Designing a minibinder against the Klebsiella Clp protease proteolytic subunit

Target, the ATP-dependent Clp protease proteolytic subunit from Klebsiella: MITLENEAQPRSIQTQESIFIEEKAFRSRMVLVFGNITDTIASDTVRRLLTLDAESNAPITMIISSPGGHLESGDVIHDVSRFVSSPVNMVGTGWVGSAATHLYLGAPRVRRFCLPQTRFLIHQPSGGTGGAASDIALQAAEIIKARERIAGDAANLLI

Starting minibinder, 65 residues: MSELTDEELEENYSDVEIFDKPTIELLDGDRMRILTSEKEKIVDISRVALIFNAETGRVSVYRLR

A model of the two together, with the target as the first chain:
Amino acid sequence: MITLENEAQPRSIQTQESIFIEEKAFRSRMVLVFGNITDTIASDTVRRLLTLDAESNAPITMIISSPGGHLESGDVIHDVSRFVSSPVNMVGTGWVGSAATHLYLGAPRVRRFCLPQTRFLIHQPSGGTGGAASDIALQAAEIIKARERIAGDAANLLI
Amino acid sequence: MSELTDEELEENYSDVEIFDKPTIELLDGDRMRILTSEKEKIVDISRVALIFNAETGRVSVYRLR
């Protein structure tokens, strides 16, 4: 994934392969949230969500592989994913934890999927506010149902 | 701390217990029940981390030191 930073000047050169891959991902209505969630990732993700939603209201697929990160940035992505008119399918893969779990739960159960090796990390964030304990327990109860929607081929998500 | 690594688990958590395909039930206050057909455990939510393995349905419960 190419990360865009908020700078006054244009960033470095992209390869022809990278540009082609991003165009194909856009046409496929796929948005990736990978790695530590930062303000930069949230801005990029929101931009992609809004652009896709303006293009059409067909489903968007968000693939999430993130241990978490900046809680506020995760909340921004969560809220925008619910704001857009396009249905957003959430696909967990690899590690999904903390802020990324909250983002994943932004979709109703019928639009939540995961790949077979997915692990979800559920804990109350240390060192401050991060959600009430009751919310964490409810999240845990809902997450363990992800096993019912393991998407081996992800046929519904690759249309 | 935003990321929970193997090192962070070892440093800050002890005792791991594995529940196969459990049900999780919120109890009054800050506690939850983790239940299978064979056993149950009541834990303080602020004192544990759960790792759910989607393929197996197993939940590993790590307890804060």

The site centered on a target strand. Binder L50 and F52 paired with it through backbone hydrogen bonds to I122 and F120, and the following loop continued the pairing to T118 and P116. Binder I24, L26, M32 and I45 covered the neighboring helical face, from target A133 to I144, while E3 and L4 rested on target P67 and L121. All structures and binding outcomes here were predicted by computer, and none was measured.

1. P22W, D30V and E55L together sharply impaired predicted binding. All three sat in loops. P22 and D30 had only grazed the target, whereas E55 had hydrogen bonded to target Q117 and the backbone of P116. Leucine has no polar side chain to offer Q117, but the complex could not be placed reliably, so the cause stayed open.

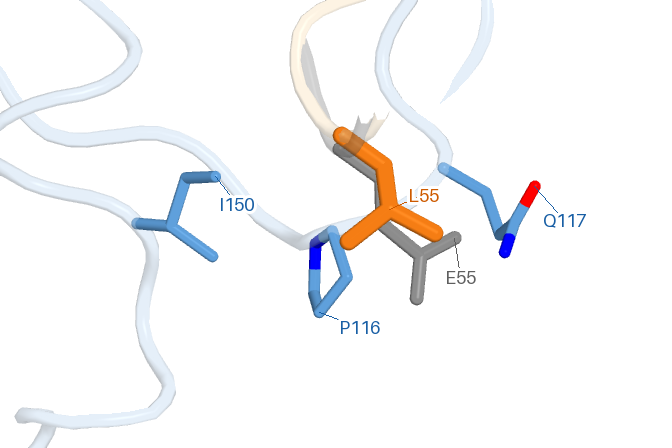
E55L near target P116, Q117 and I150, with the old side chain gray, the new one orange and target residues blue. These views use one predicted model apiece and draw its polar contacts as dashes; the description keeps to bonds found in a majority of the models.

2. For A49H, L50F and F52V, all in the pairing strand, the computed result was much weaker binding. A49 had been marginal, but F52 had lain against target F120, I143 and I144. Valine plausibly left that hydrophobic patch underfilled, although no trustworthy pose emerged to show it.

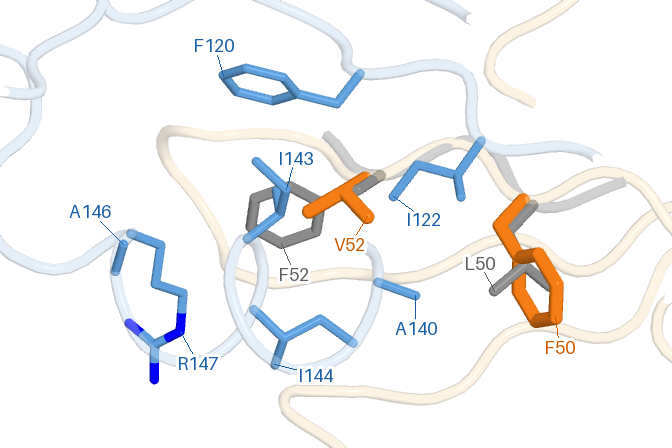
F52V and L50F near target F120, I122, I143 and I144.

3. Carrying L50D, F52Y and A54G, the modelled complex appeared far less stable than the working design, and its geometry was uncertain. These positions had paired with target I122, F120 and T118. Aspartate is a poor strand former and glycine adds flexibility, so the pairing may have suffered.

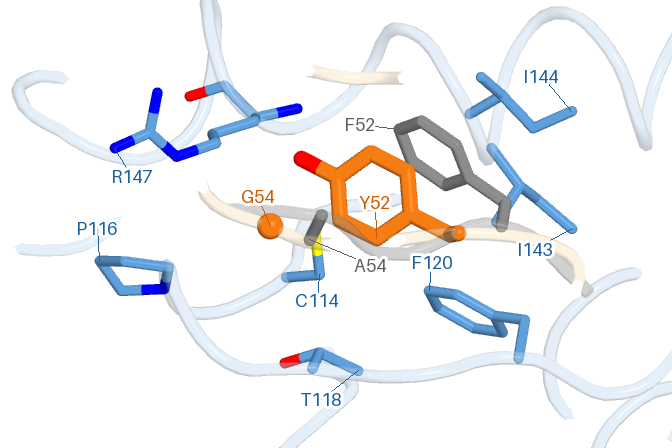
F52Y and A54G near target T118, F120 and I143.

4. With K21D, L50F and F52Y introduced, we saw looser predicted binding. Loop residue D21 formed a salt bridge with target R147, F50 added packing on I122, and Y52 kept the old contacts while hydrogen bonding to the I144 backbone. These gains did not explain the decline, though burying a hydroxyl in a greasy site may have carried a cost.

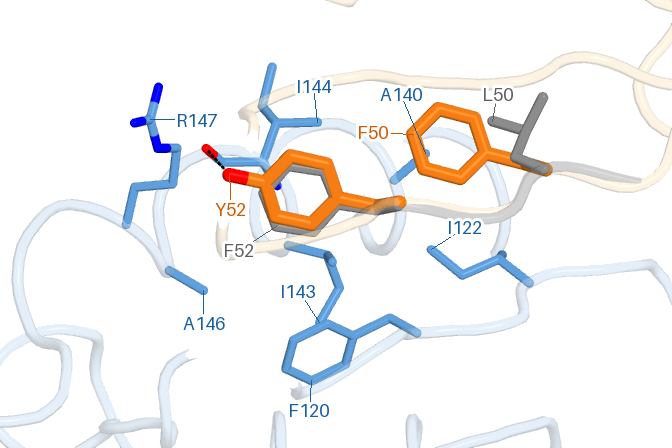
F52Y and L50F near target F120, I122, I144 and R147.

5. F52L on its own impaired predicted binding. Leucine retained the backbone bond, still touched target F120, I143 and I144, and even reached R147. Nearby, binder V59 picked up target I144 while binder I24 lost A141. With the same partners retained, the likely difference was fit, a broad aromatic ring suiting this patch better than a smaller branched chain.

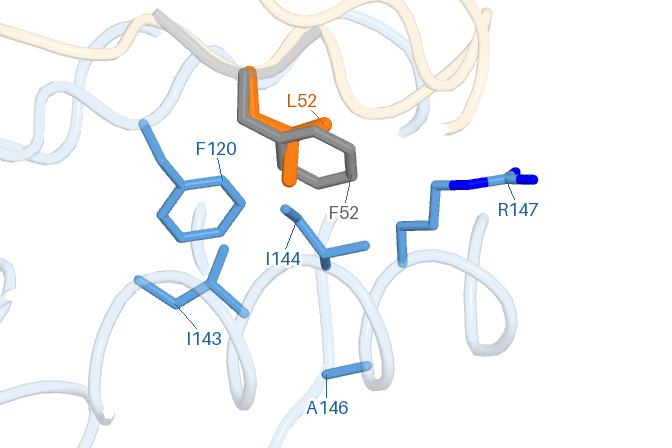
F52L near target F120, I143, I144 and R147.

6. For D6E, the calculation gave tighter binding, and this became the working design. The position, in the binder's first helix, had no persistent target contact before or after, so the contacts offered no explanation. Glutamate generally favors helices more than aspartate does, which might have helped.

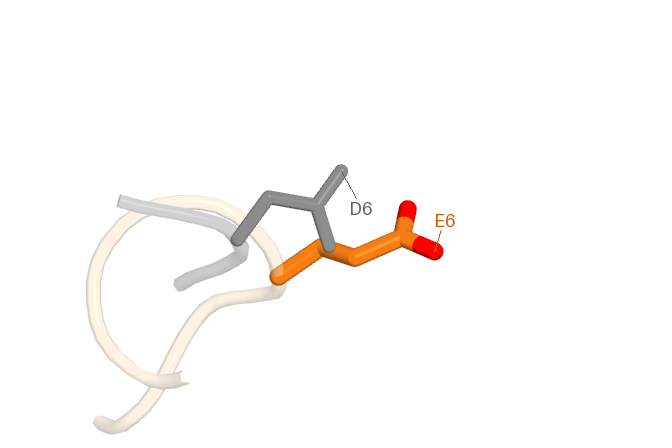
D6E, with no target residue close enough to be drawn.

7. Carrying I24L, I45K and F52I, the predicted complex appeared less stable than the working design. Loop residue K45 gained a salt bridge with target D135, but strand residue L24 traded A141 and I144 for A137. I52 touched A140 but no longer packed against F120, and binder E3 left P67. The new charge pair apparently could not offset the disturbed hydrophobic packing.

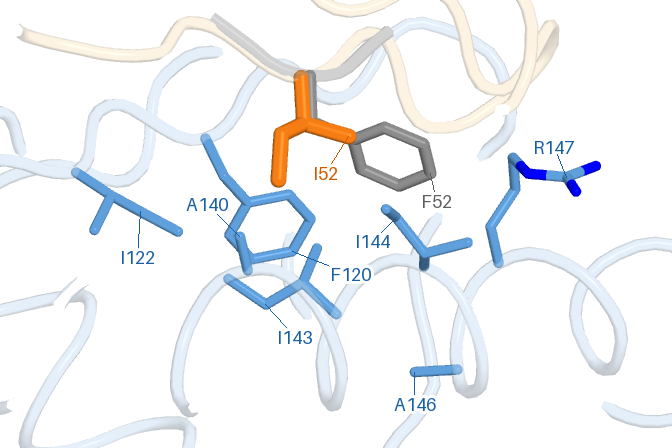
F52I near target F120, A140, I143 and I144.

8. When T23K, L50M and A54W went in, predicted binding loosened. Strand residue 23 stayed peripheral, and M50 kept its backbone bond. Where alanine had packed only on target T118, W54 also reached C114, P116, A146, R147 and I150. However, binder I24 lost target A140 and A141, so the bulky indole may have been accommodated at the expense of packing elsewhere.

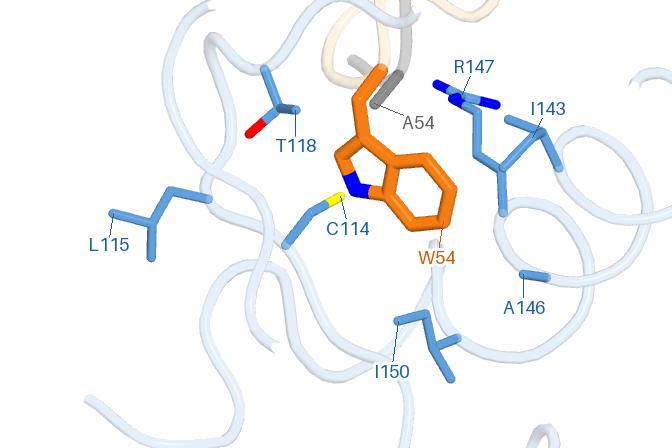
A54W near target C114, T118, A146, R147 and I150.

9. I45L, L50N and T56Q severely impaired predicted binding and left no dependable pose. Among the loop residues, I45 had rested on target I136 and T56 had only brushed R147. Asparagine put a polar, weak strand former opposite target I122, which was a plausible liability but was not tested alone.

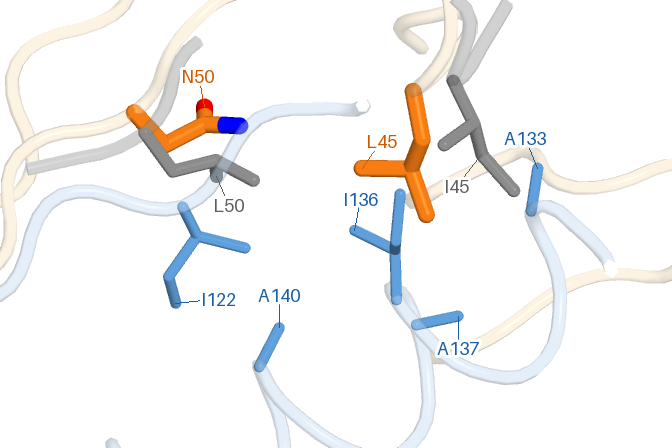
I45L and L50N near target I122, A133, I136 and A137.

10. Computed binding for E3P, L4I and M32F was weaker. In the N-terminal loop, P3 extended its contact from target P67 to G68 and G69, and I4 stayed on L121 and H123. Strand residue F32 mostly lost the contact methionine had made with A137, while binder D30 gained A133. That loss or a stiffer N-terminus could have been responsible.

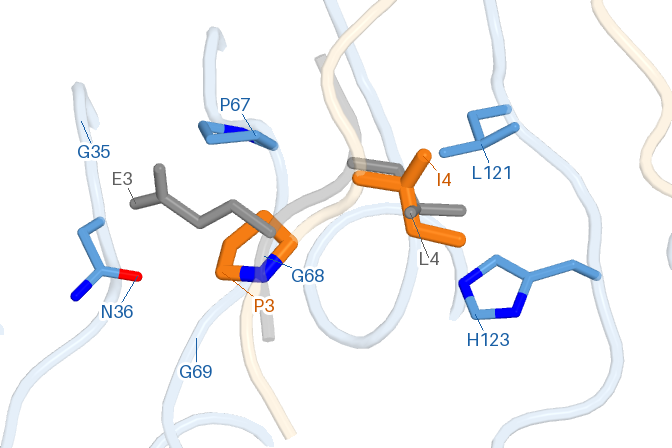
E3P and L4I near target P67, G68, G69, L121 and H123.

11. Carrying S46T, L50M and F52W, the modelled complex appeared far less stable than the working design. Loop residue T46 settled on target Q124, M50 packed on I122, and W52 added C114, A146 and R147 to the phenylalanine's partners. Nothing in those contacts explained so large a drop, though tryptophan may have been too big to sit comfortably.

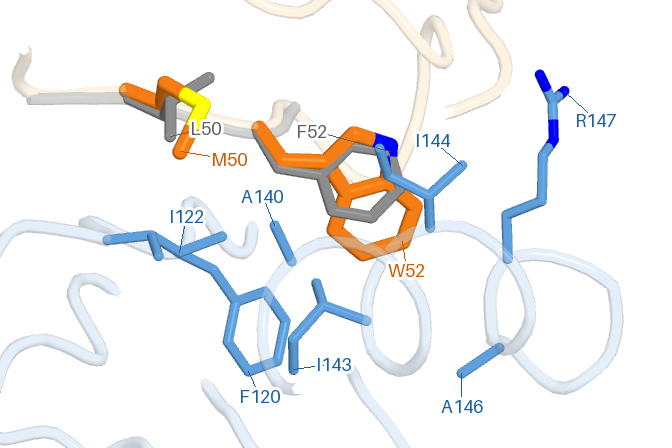
F52W and L50M near target F120, I122, I143 and R147.

12. On introducing E3S, I51L and A54M, we saw much tighter predicted binding, and all three were carried forward. M54 kept its backbone bonds and extended beyond target T118 to C114, F120, I143, A146 and R147, as a flexible hydrophobic chain could in a recess that alanine left unfilled. Strand residue L51 stayed on W95 and exchanged R119 for L121.

S3 moved from target P67 to G68, and its neighbors gained backbone bonds, S2 with target G69 and A99 and L4 with P67. Binder I24 lost A141 and M32 lost A137. The filled recess and the anchored N-terminus probably outweighed those losses, but no single edit could be credited.

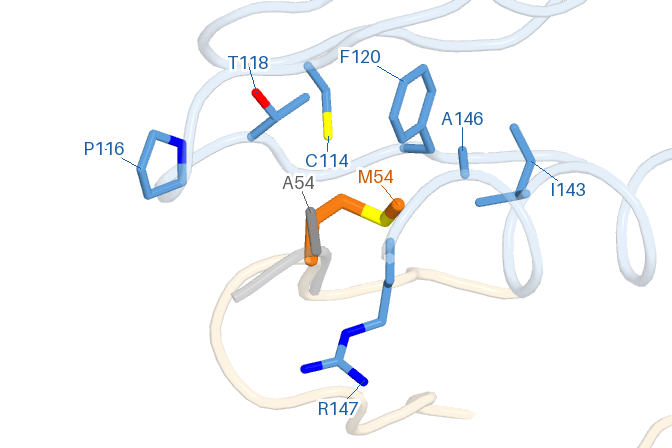
A54M near target C114, T118, F120, I143, A146 and R147.

13. S2L, L4H and E55K impaired predicted binding. Position 2 lost its backbone bonds to target G69 and A99, and position 4 lost P67, W95, L121 and H123. Neither kept a lasting contact, and binder T5 shifted from P67 to W95. K55 retained its backbone bonds but dropped the hydrogen bond to Q117. The dislodged N-terminus seemed the likeliest cause.

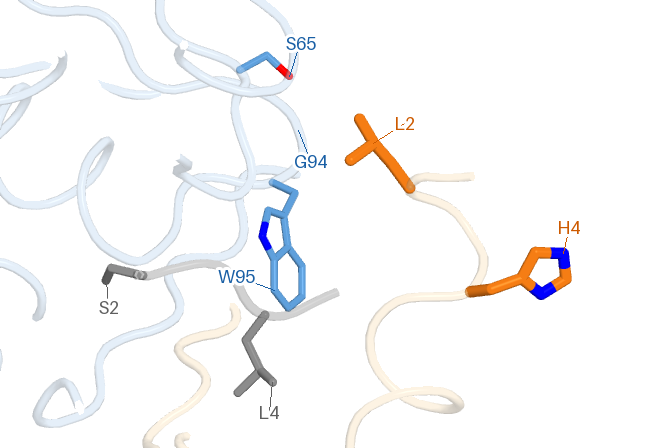
S2L and L4H near target S65, G94 and W95, with the old binder laid onto the new pose.

14. The calculation for S2D, L4M and N53D gave tighter binding, making this the working design. D2 kept both backbone bonds, traded packing on target L71 for S98, A99 and P125, and added hydrogen bonds to H123 and the A99 backbone. A short carboxylate is a good acceptor for such donors. Binder S3 also bonded to the P67 backbone. M4 kept leucine's partners and strand residue 53 stayed marginal, so the contacts pointed toward D2 without isolating it.

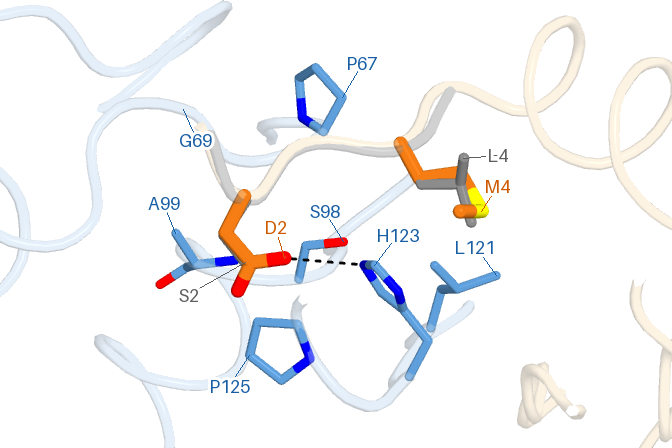
S2D and L4M near target G69, S98, A99, L121 and H123.

15. Carrying M1Q, M4E and A49F, the predicted complex appeared less stable than the working design. At the N-terminus, Q1 added a hydrogen bond to the target H70 backbone, and F49 packed on L121 and H123. But E4 lost H123 and its backbone bond with P67, while D2 lost its backbone pairing with A99, and S3 and T5 let go of P67. A charge beside L121, or competition from F49, may have unsettled the segment.

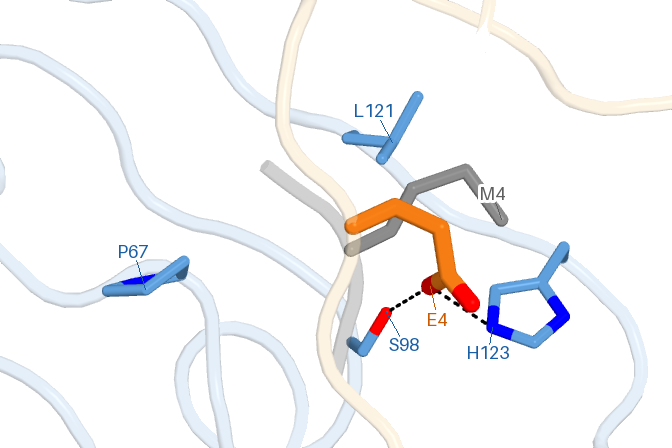
M4E near target P67, S98, L121 and H123.

16. With G57Y alone, we saw looser predicted binding. Tyrosine, in the strand after the 54–56 loop, packed on target R147, which glycine had scarcely touched. Meanwhile the backbones of binder M54 and E55 both lost their hydrogen bonds to R147. The ring probably displaced the arginine, or the turn needed glycine's flexibility.

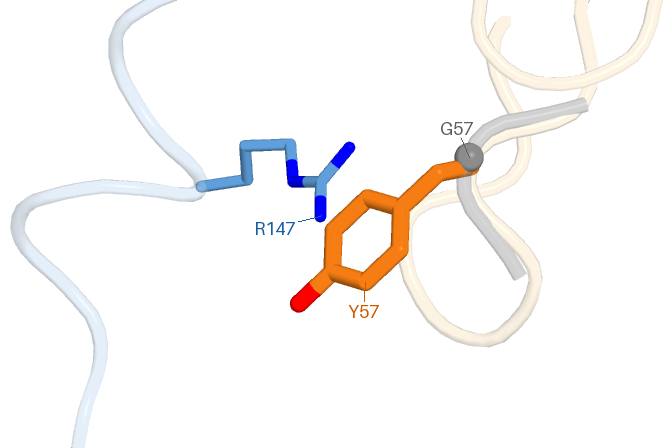
G57Y beside target R147.

17. M4L, L27V and F52I impaired predicted binding. L4 made the same contacts as methionine, and strand residue 27 stayed off the interface. I52 kept its backbone bond but lost packing on target F120 and I122. Binder I24, L26 and L50 lost A140, A137 and I122 respectively, although D2 gained L71 and V59 gained I144. Removing the ring again seemed to loosen the surrounding cluster.

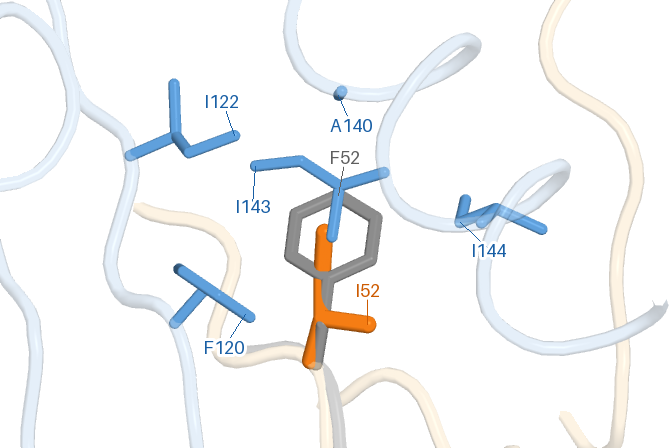
F52I near target F120, I122, A140, I143 and I144.

The best design overall was candidate 14, which carried S2D, E3S, L4M, D6E, I51L, N53D and A54M: MDSMTEEELEENYSDVEIFDKPTIELLDGDRMRILTSEKEKIVDISRVALLFDMETGRVSVYRLR

It was predicted to bind far better than the start, with a confidently modelled interface. In this complex, binder E6 packed on target W95 and formed a salt bridge with R119, contacts not evident when that edit was first made.

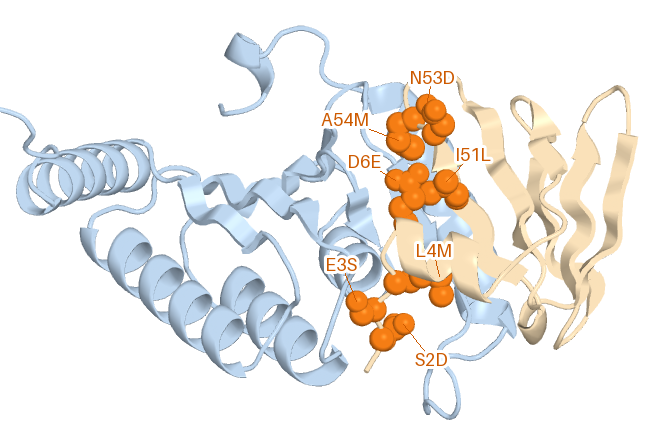
The whole final complex, with the target pale blue, the binder pale orange and side chains that differ from the start as orange spheres.

The predictions favored a binder that paired its backbone with target I122, F120, T118 and P116 through positions 50, 52, 54 and 55. They preferred phenylalanine at 52, where leucine alone was worse and every candidate with a smaller, larger or more polar replacement also lost ground. The best design had flexible, hydrophobic methionine at 54, leucines at 50 and 51, and glutamate at 55 for target Q117, with I24, L26 and I45 covering the helical face. Its second anchor was the N-terminus, with small polar residues at 2 and 3 and methionine or leucine at 4 against target L121 and H123.

The predictions argued against a bulky residue at 57, where glycine left target R147 bonded to the binder backbone. Less directly, since these edits came in groups, they disfavored polar residues at 4 and 50, and tryptophan or glycine at 54. Extra salt bridges or packing did not pay off in candidates that also replaced F52 or broke existing backbone hydrogen bonds.